Student: A proline sits beside a cysteine in one loop of this site. The target is an alphaproteobacterial formylmethanofuran dehydrogenase subunit E domain-containing protein: MIFSPYARVGRDLPAVLLMLSVFVLPGGARAQTTTPQEWIEIGTRAHGGFGALIPIGIRIGLDALQRLKTSPRGVIVRYRSGETAPCPCVADGIMVATQASPGQGTLKVLDEKAGQGLLLDVEIEDRKTGATLRYRVASRWLPQVVTWNKTLDPLGRYQAVMAADALFEVAGP

The starting minibinder has 79 residues: GRELLDFDPDDPREMRRAFRQIAREAFGGDERRAERVMRRIINDPDYSSQRAYRSTMRYTDDEDVQFDFWYYLYEAKKR

This is the structural model for those sequences.
């Protein structure tokens, strides 16, 4: 499982783990999932801060990798920001989770705006197959993002974003 | 740590408190300069949410303060 335990514990993964206690030496084996604190560190270093828009992007990026059954560097991202958004900052969270980036030419913030009522509209395409997911976050979430930023520290923001019901709509491939 | 901005934008006293917090955090407490800058941003005929947010970056490197400042402008613009 590549995803954080908070982001995606699917039915395919309930079991099993056990082996960790008896047969696995703990020394160098910690990298099975990225922890919330690690996401916060990576996101903050990449973006310059960890407002709630960043973990929204991390969650979308991880969801896309899971749905497309691909790995980091396996996707192309085309991002449209909504008119009311302060910035296309969710794109930086998607970059952190997927390793799609402007320097590789695999992440673009487009000049086109997302349609009315949207905070963002982003396409995430599998580089090998062309299969494309489309994510939309309604602009009605903006007051909630503001509240999270006003009342929570970075860990709280991460946890609230990962637990939010119906945060995004996803379509495709 | 940083004081988190919390205010009811429909309450004029809380709006004034928020203004003073932003003046402290982004303008070194210079309330006259803060007011001039905020009025310039809000009254710009080319105002947009993104332009307002980008303008906050000239006054602080702290993302939380940038976002608080942007949100204050966003609520003030609506009024």
């Amino acid at each position: 499982m590549i995803f954080s335990p908070y982001a995606r514990v699917g039915r395919d993964l309930p079991a099993v783990l056990l082996m960790l206690s008896v047969f696995v030496l703990p020394g160098g084996a910690r990298a099975q999932t990225t922890t919330p604190q690690e996401w916060i560190e990576i996101g903050t270093r990449a973006h310059g801060g960890f407002g709630a828009l960043i973990p929204i992007g991390i969650r979308i990026g991880l969801d896309a990798l899971q749905r497309l059954k691909t790995s980091p560097r396996g996707v192309i991202v085309r991002y449209r920001s909504g008119e009311t958004a302060p910035c296309p900052c969710v794109a930086d969270g998607i970059m952190v989770a997927t390793q799609a980036s402007p320097g590789q030419g695999t992440l673009k913030v487009l000049d086109e705006k997302a349609g009315q009522g949207l905070l963002l509209d982003v396409e995430i395409e599998d580089r090998k197959t062309g299969a494309t997911l489309r994510y939309r976050v309604a602009s009605r979430w903006l007051p909630q993002v503001v509240t999270w930023n006003k009342t929570l520290d970075p860990l709280g923001r991460y946890q609230a974003v990962m637990a939010a019901d119906a945060l995004f709509e996803v379509a495709g491939p | 740590g940083r004081e988190l901005l919390d205010f009811d934008p429909d309450d004029p006293r809380e709006m004034r408190r928020a203004f003073r917090q932003i003046a402290r955090e982004a303008f070194g407490g210079d309330e006259r300069r803060a007011e001039r800058v905020m009025r310039r941003i809000i009254n710009d005929p080319d105002y947009s949410s993104q332009r307002a947010y980008r303008s906050t970056m000239r006054y602080t490197d702290d993302e939380d303060v940038q976002f608080d400042f942007w949100y204050y402008l966003y609520e003030a613009k609506k009024r």

How do they meet?

Tutor: Every structure and binding effect here is a computed prediction, not a measurement. That proline, target P86, lies against binder Y53 and W70. Binder F67 and Y71 rest on V146 in a target helix, while binder D6 and D64 form salt bridges with target K150 and R157. This design is our first baseline.

Student: What do S49->Q and F67->T do?

Tutor: Predicted binding is greatly reduced. Binder S49 hydrogen-bonds to the backbone of target T84 and A85, and F67 covers target V146. The variant cannot be placed reliably, so its contacts are unknown.

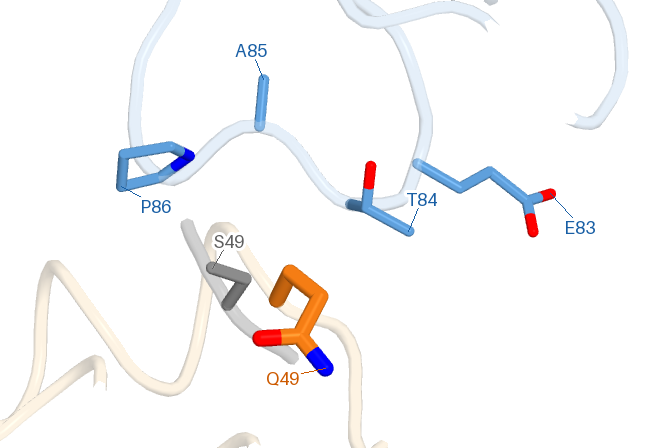
S49->Q near target E83 to P86, with the old side chain gray, the new orange and the target blue. The close-ups each come from a single predicted structure, whose polar contacts are dashed; only those that persist from model to model count as bonds in the text.

Student: And F67->I with Y71->W?

Tutor: They are computed to be unfavorable. W71 keeps target V146 and adds P143, but I67 leaves V146 and only grazes target N149. Isoleucine may lack the ring's reach.

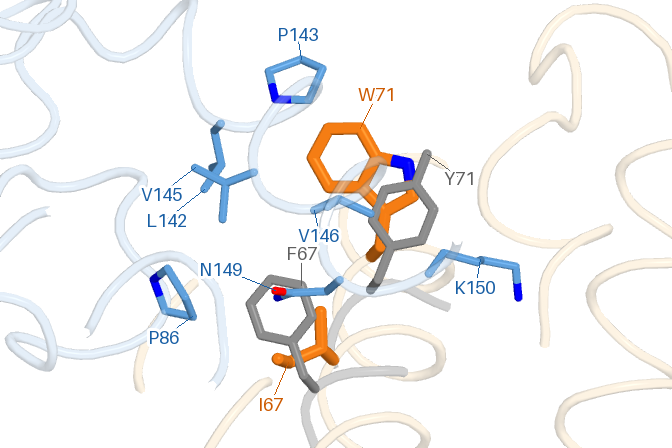
F67->I and Y71->W near target P143, V146 and N149.

Student: What about Q50->L, E63->R and F67->Y?

Tutor: A large predicted loss, with no dependable pose. Binder Q50 only skims the target, whereas E63 hydrogen-bonds to target H47 and the F50 and G51 backbone. Long, positive arginine may fit poorly there, though no substitution is isolated.

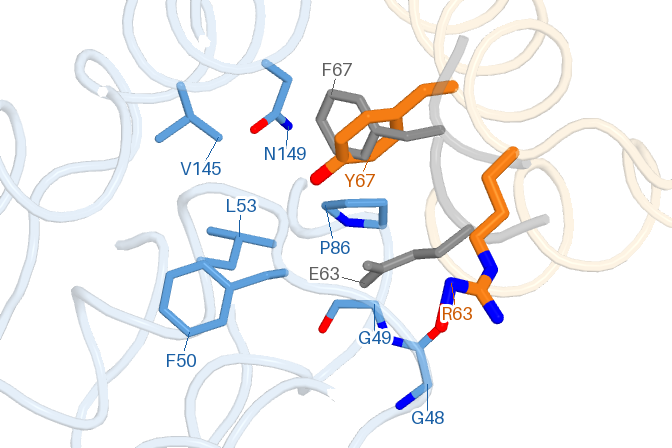
E63->R and F67->Y near target G49, F50 and V145.

Student: S49->P with D68->F?

Tutor: Predicted binding is improved, and this becomes the baseline. P49 gives up serine's hydrogen bonds but stays against target T84. D68 has no stable partner, whereas F68 meets target K150, as binder F7 now does. The rings may suit lysine's hydrocarbon stem, though proline could also contribute.

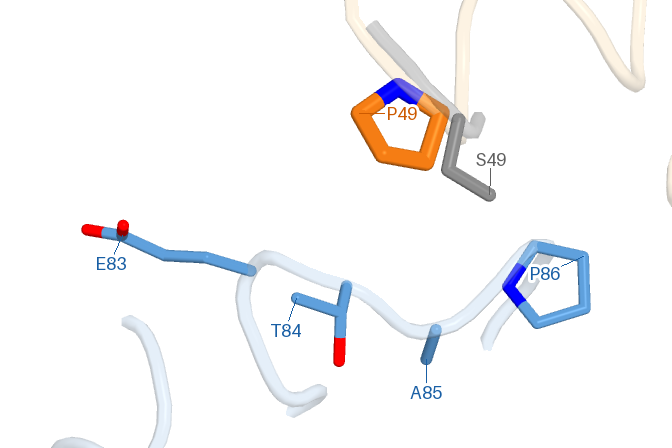
S49->P beside target T84 and A85.

Student: A18->G with E63->D?

Tutor: Computed binding goes up, and both carry forward. Binder position 18 has no lasting contact either way. The shorter D63 stays against target G49 but loses glutamate's hydrogen bonds, so the contacts don't explain the gain.

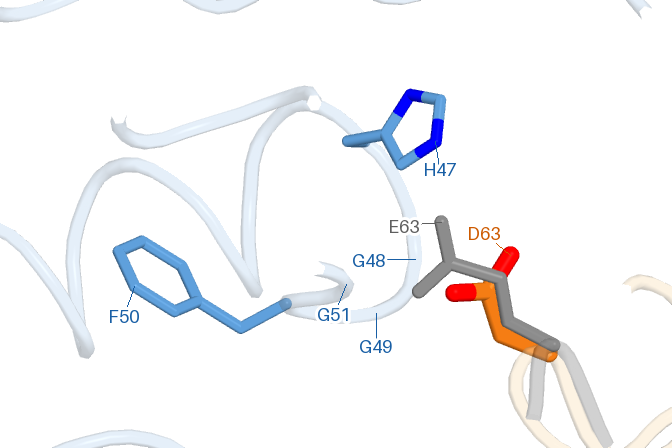
E63->D beside target H47 to G51.

Student: How do L4->Y and Y53->I fare?

Tutor: They are predicted to be harmful. Binder position 4 remains marginal. Y53 spans target P86 and C87, while I53 holds only P86, perhaps covering too little of the loop. Binder D63 also leaves target G49.

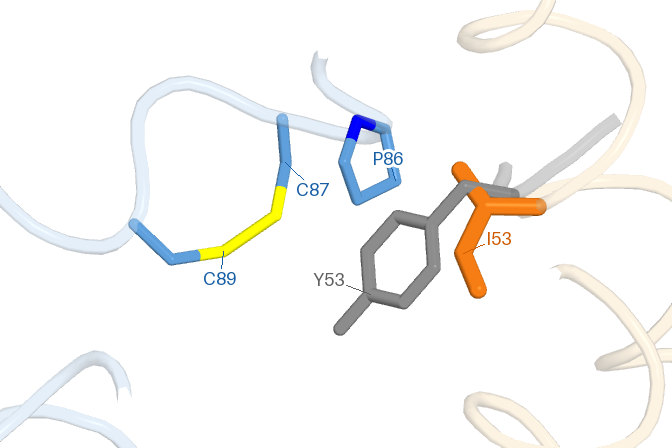
Y53->I beside target P86 and C87.

Student: F7->I, F68->W and Y71->R?

Tutor: Computed binding goes down sharply, and no trustworthy pose emerges. In the baseline, F68 lies on target K150, F7 brushes it, and Y71 covers target V146. Altering these rings together may disrupt packing along that helix.

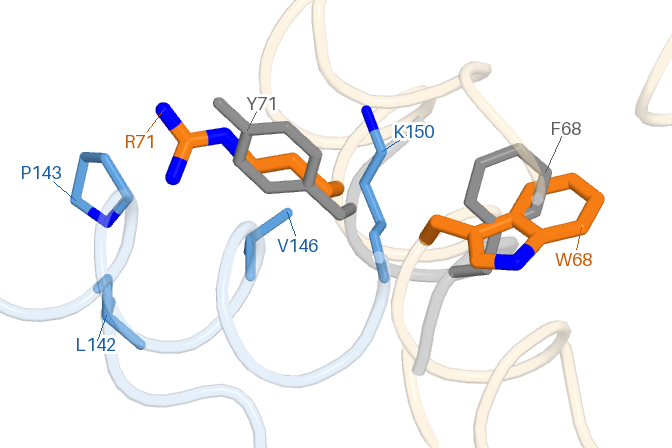
Y71->R and F68->W near target V146 and K150.

Student: R2->H with Y53->S?

Tutor: A predicted loss. H2 drops arginine's faint contact with target K150. S53 keeps target P86 but loses C87, again suggesting that a broad ring suits this loop.

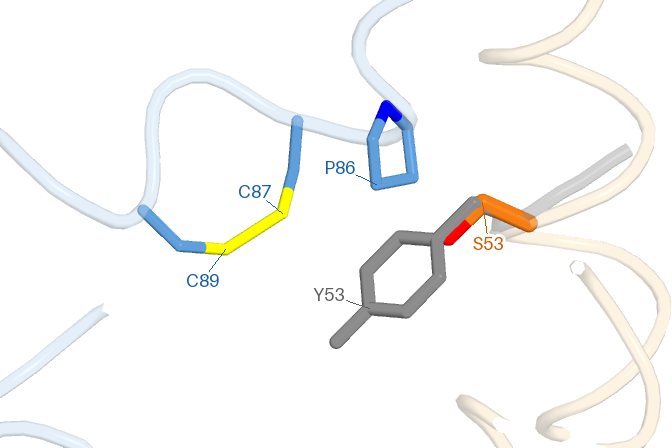
Y53->S beside target P86 and C87.

Student: And R2->K with Y71->S?

Tutor: Predicted binding is essentially unchanged, so the baseline stays. K2 loses a glancing contact with target K150, and S71 still reaches target V146. A ring at binder position 71 appears dispensable.

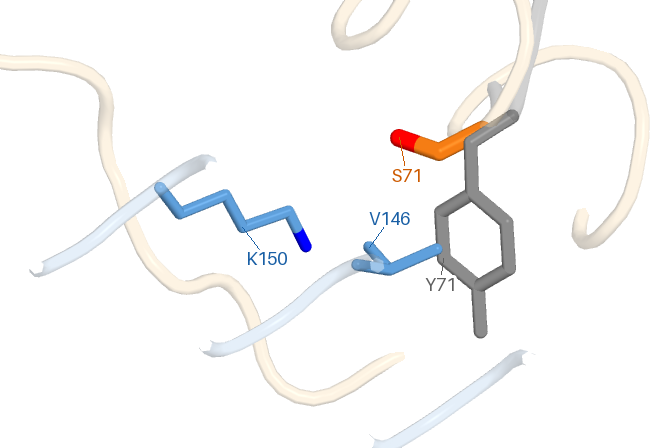
Y71->S near target V146 and K150.

Student: What happens with L4->V, D63->S and F68->D?

Tutor: They are computed to be unfavorable. V4 gains packing on target K150, but D68 hardly reaches that lysine, and S63 loosens from target G49. Binder Q50 also loses its hydrogen bonds to the target backbone. An opposite charge seems a poor replacement for the ring at 68, though the blame may be shared.

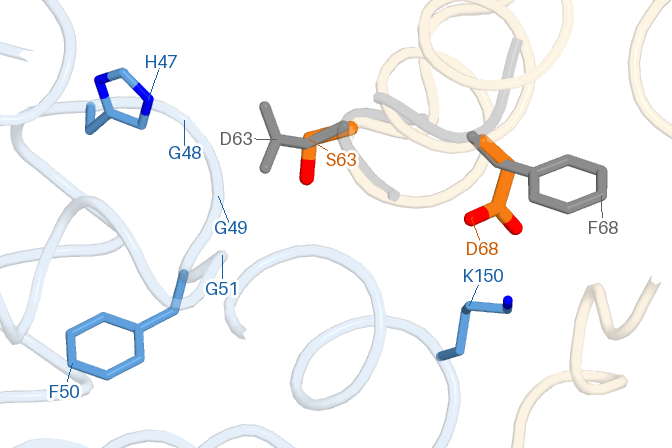
D63->S and F68->D near target G49 and K150.

Student: L4->R, D44->S and S55->A?

Tutor: Together they are predicted to be helpful, and they join the baseline. Binder position 4 shifts from brushing target K150 to brushing T147, while 44 and 55 have no stable contact before or after. Binder F7 settles back onto target K150, which may help, but the substituted residues' own contacts explain little.

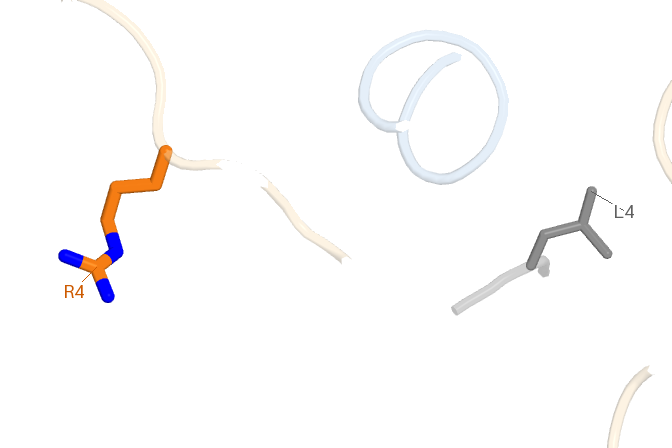
L4->R, with the old binder laid onto the new pose.

Student: P49->S with F67->T?

Tutor: A large predicted loss. S49 recovers its hydrogen bonds to the target backbone. In this baseline, however, F67 nestles among target L53, P86, L142, V145 and V146, while T67 merely grazes V146 and N149. Emptying that hydrophobic pocket is the likely cost.

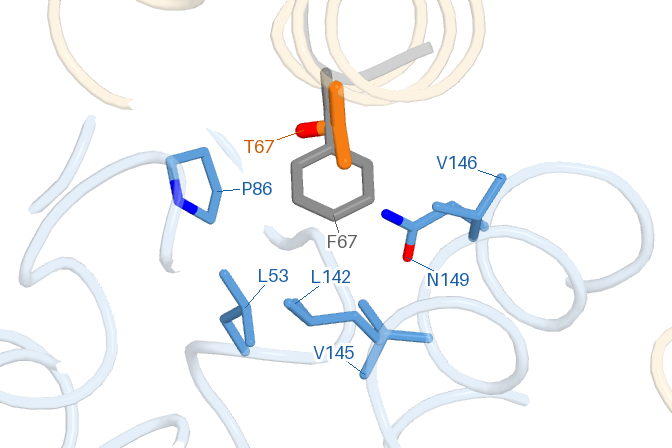
F67->T among target L53, P86, L142, V145 and V146.

Student: What about F7->Q, Q21->Y and Y53->L?

Tutor: Predicted binding is strongly reduced. Target K150 loses both the packing from F7 and a hydrogen bond from Q21. The new leucine retains target P86 and C87, so the contacts point toward the lysine, without clearing the leucine.

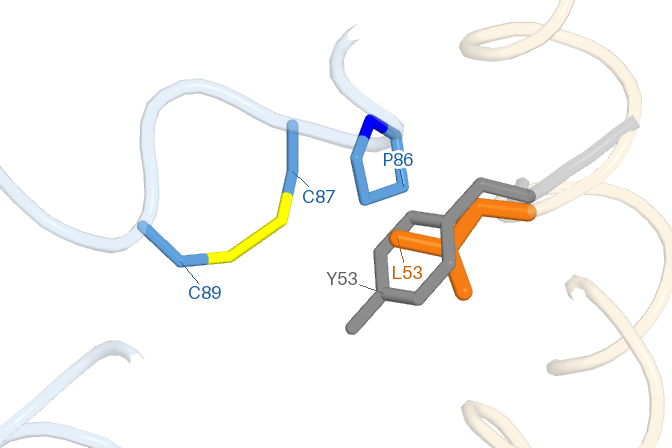
Y53->L beside target P86 and C87.

Student: D63->T with F67->V?

Tutor: They are computed to be highly unfavorable. T63 only skims target G48 and G49, and V67 withdraws from the pocket, lightly touching target V146 and N149. Valine is hydrophobic but probably too short.

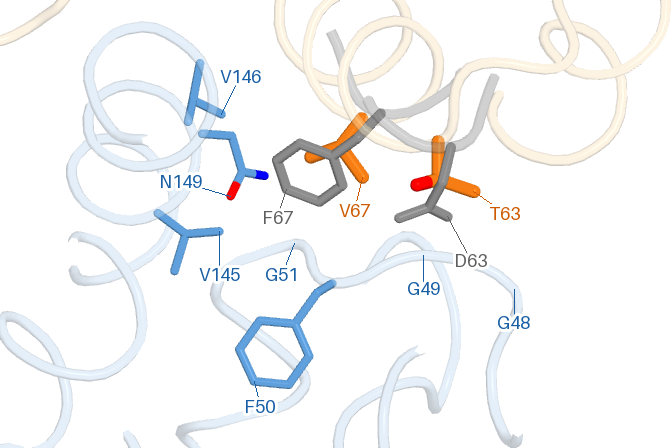
F67->V and D63->T near target V146 and G49.

Student: F68->D with Y71->M?

Tutor: Computed binding goes down steeply. M71 keeps target V146 but loses L142. The pose shifts, and target K150 loses its contacts with binder positions 7, 21 and 68. Since serine appears tolerated at 71, removing F68 is the likelier cause.

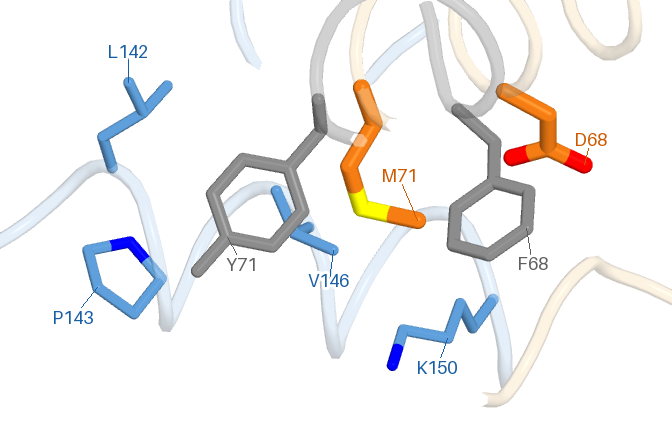
Y71->M and F68->D near target L142, V146 and K150.

Student: L5->Q with W70->D?

Tutor: The pair is predicted to be harmful. Q5 gives up leucine's packing on target P143. W70 bridges target P86 and L142, whereas D70 reaches only P86. Polar side chains probably suit these nonpolar surfaces poorly.

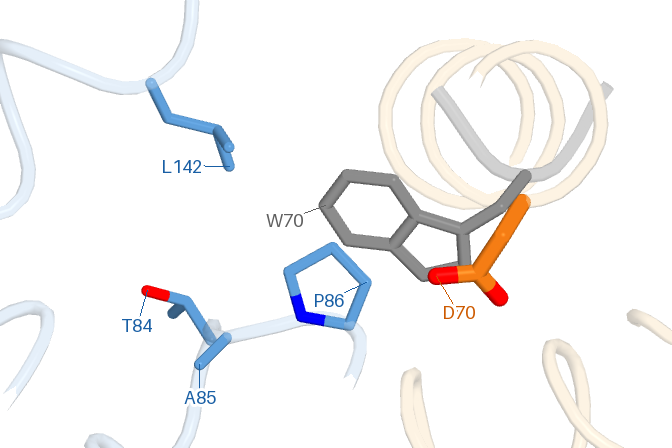
W70->D near target P86 and L142.

Student: And E3->N, Q21->R and Y53->E?

Tutor: A large predicted loss. N3 packs against target Q144, which E3 only brushes, but E53 loses target C87. R21 forfeits the hydrogen bond to target K150, and binder F7 and F68 leave that lysine too. Repulsion between arginine and lysine may contribute.

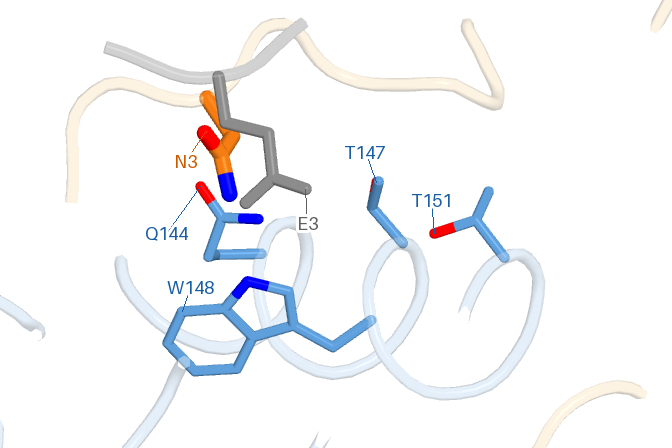
E3->N near target Q144, T147, W148 and T151.

Student: Which design is best overall?

Tutor: The one carrying L4->R, A18->G, D44->S, S49->P, S55->A, E63->D and D68->F. Its interface is confidently modelled, and predicted binding is greatly improved over the start: GRERLDFDPDDPREMRRGFRQIAREAFGGDERRAERVMRRIINSPDYSPQRAYRATMRYTDDDDVQFFFWYYLYEAKKR

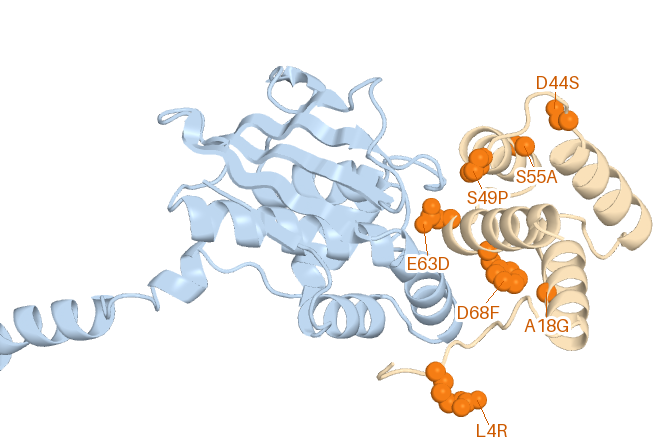
The final complex, with the target pale blue, the binder pale orange and side chains that differ from the start as orange spheres.

Student: So what does this target want from a binder?

Tutor: Substitutions always come in groups here, so each preference is an inference. The predictions favor phenylalanine at binder position 67, filling the pocket between target P86 and the helix bearing V146, with the broad rings of binder Y53 and W70 also on P86. They favor surrounding target K150 with rings at binder positions 7 and 68, a neutral hydrogen-bonding Q21 and an acidic D6.

The best design also sets P49 against target T84, D63 against target G49 and D64 opposite target R157, while its Q50 hydrogen-bonds to the target loop's backbone. Binder position 71 seems more forgiving, at least of serine.

The predictions argue against small or branched side chains at binder position 67, aspartate at 68 or 70, replacing Y53, and stripping away the partners of target K150.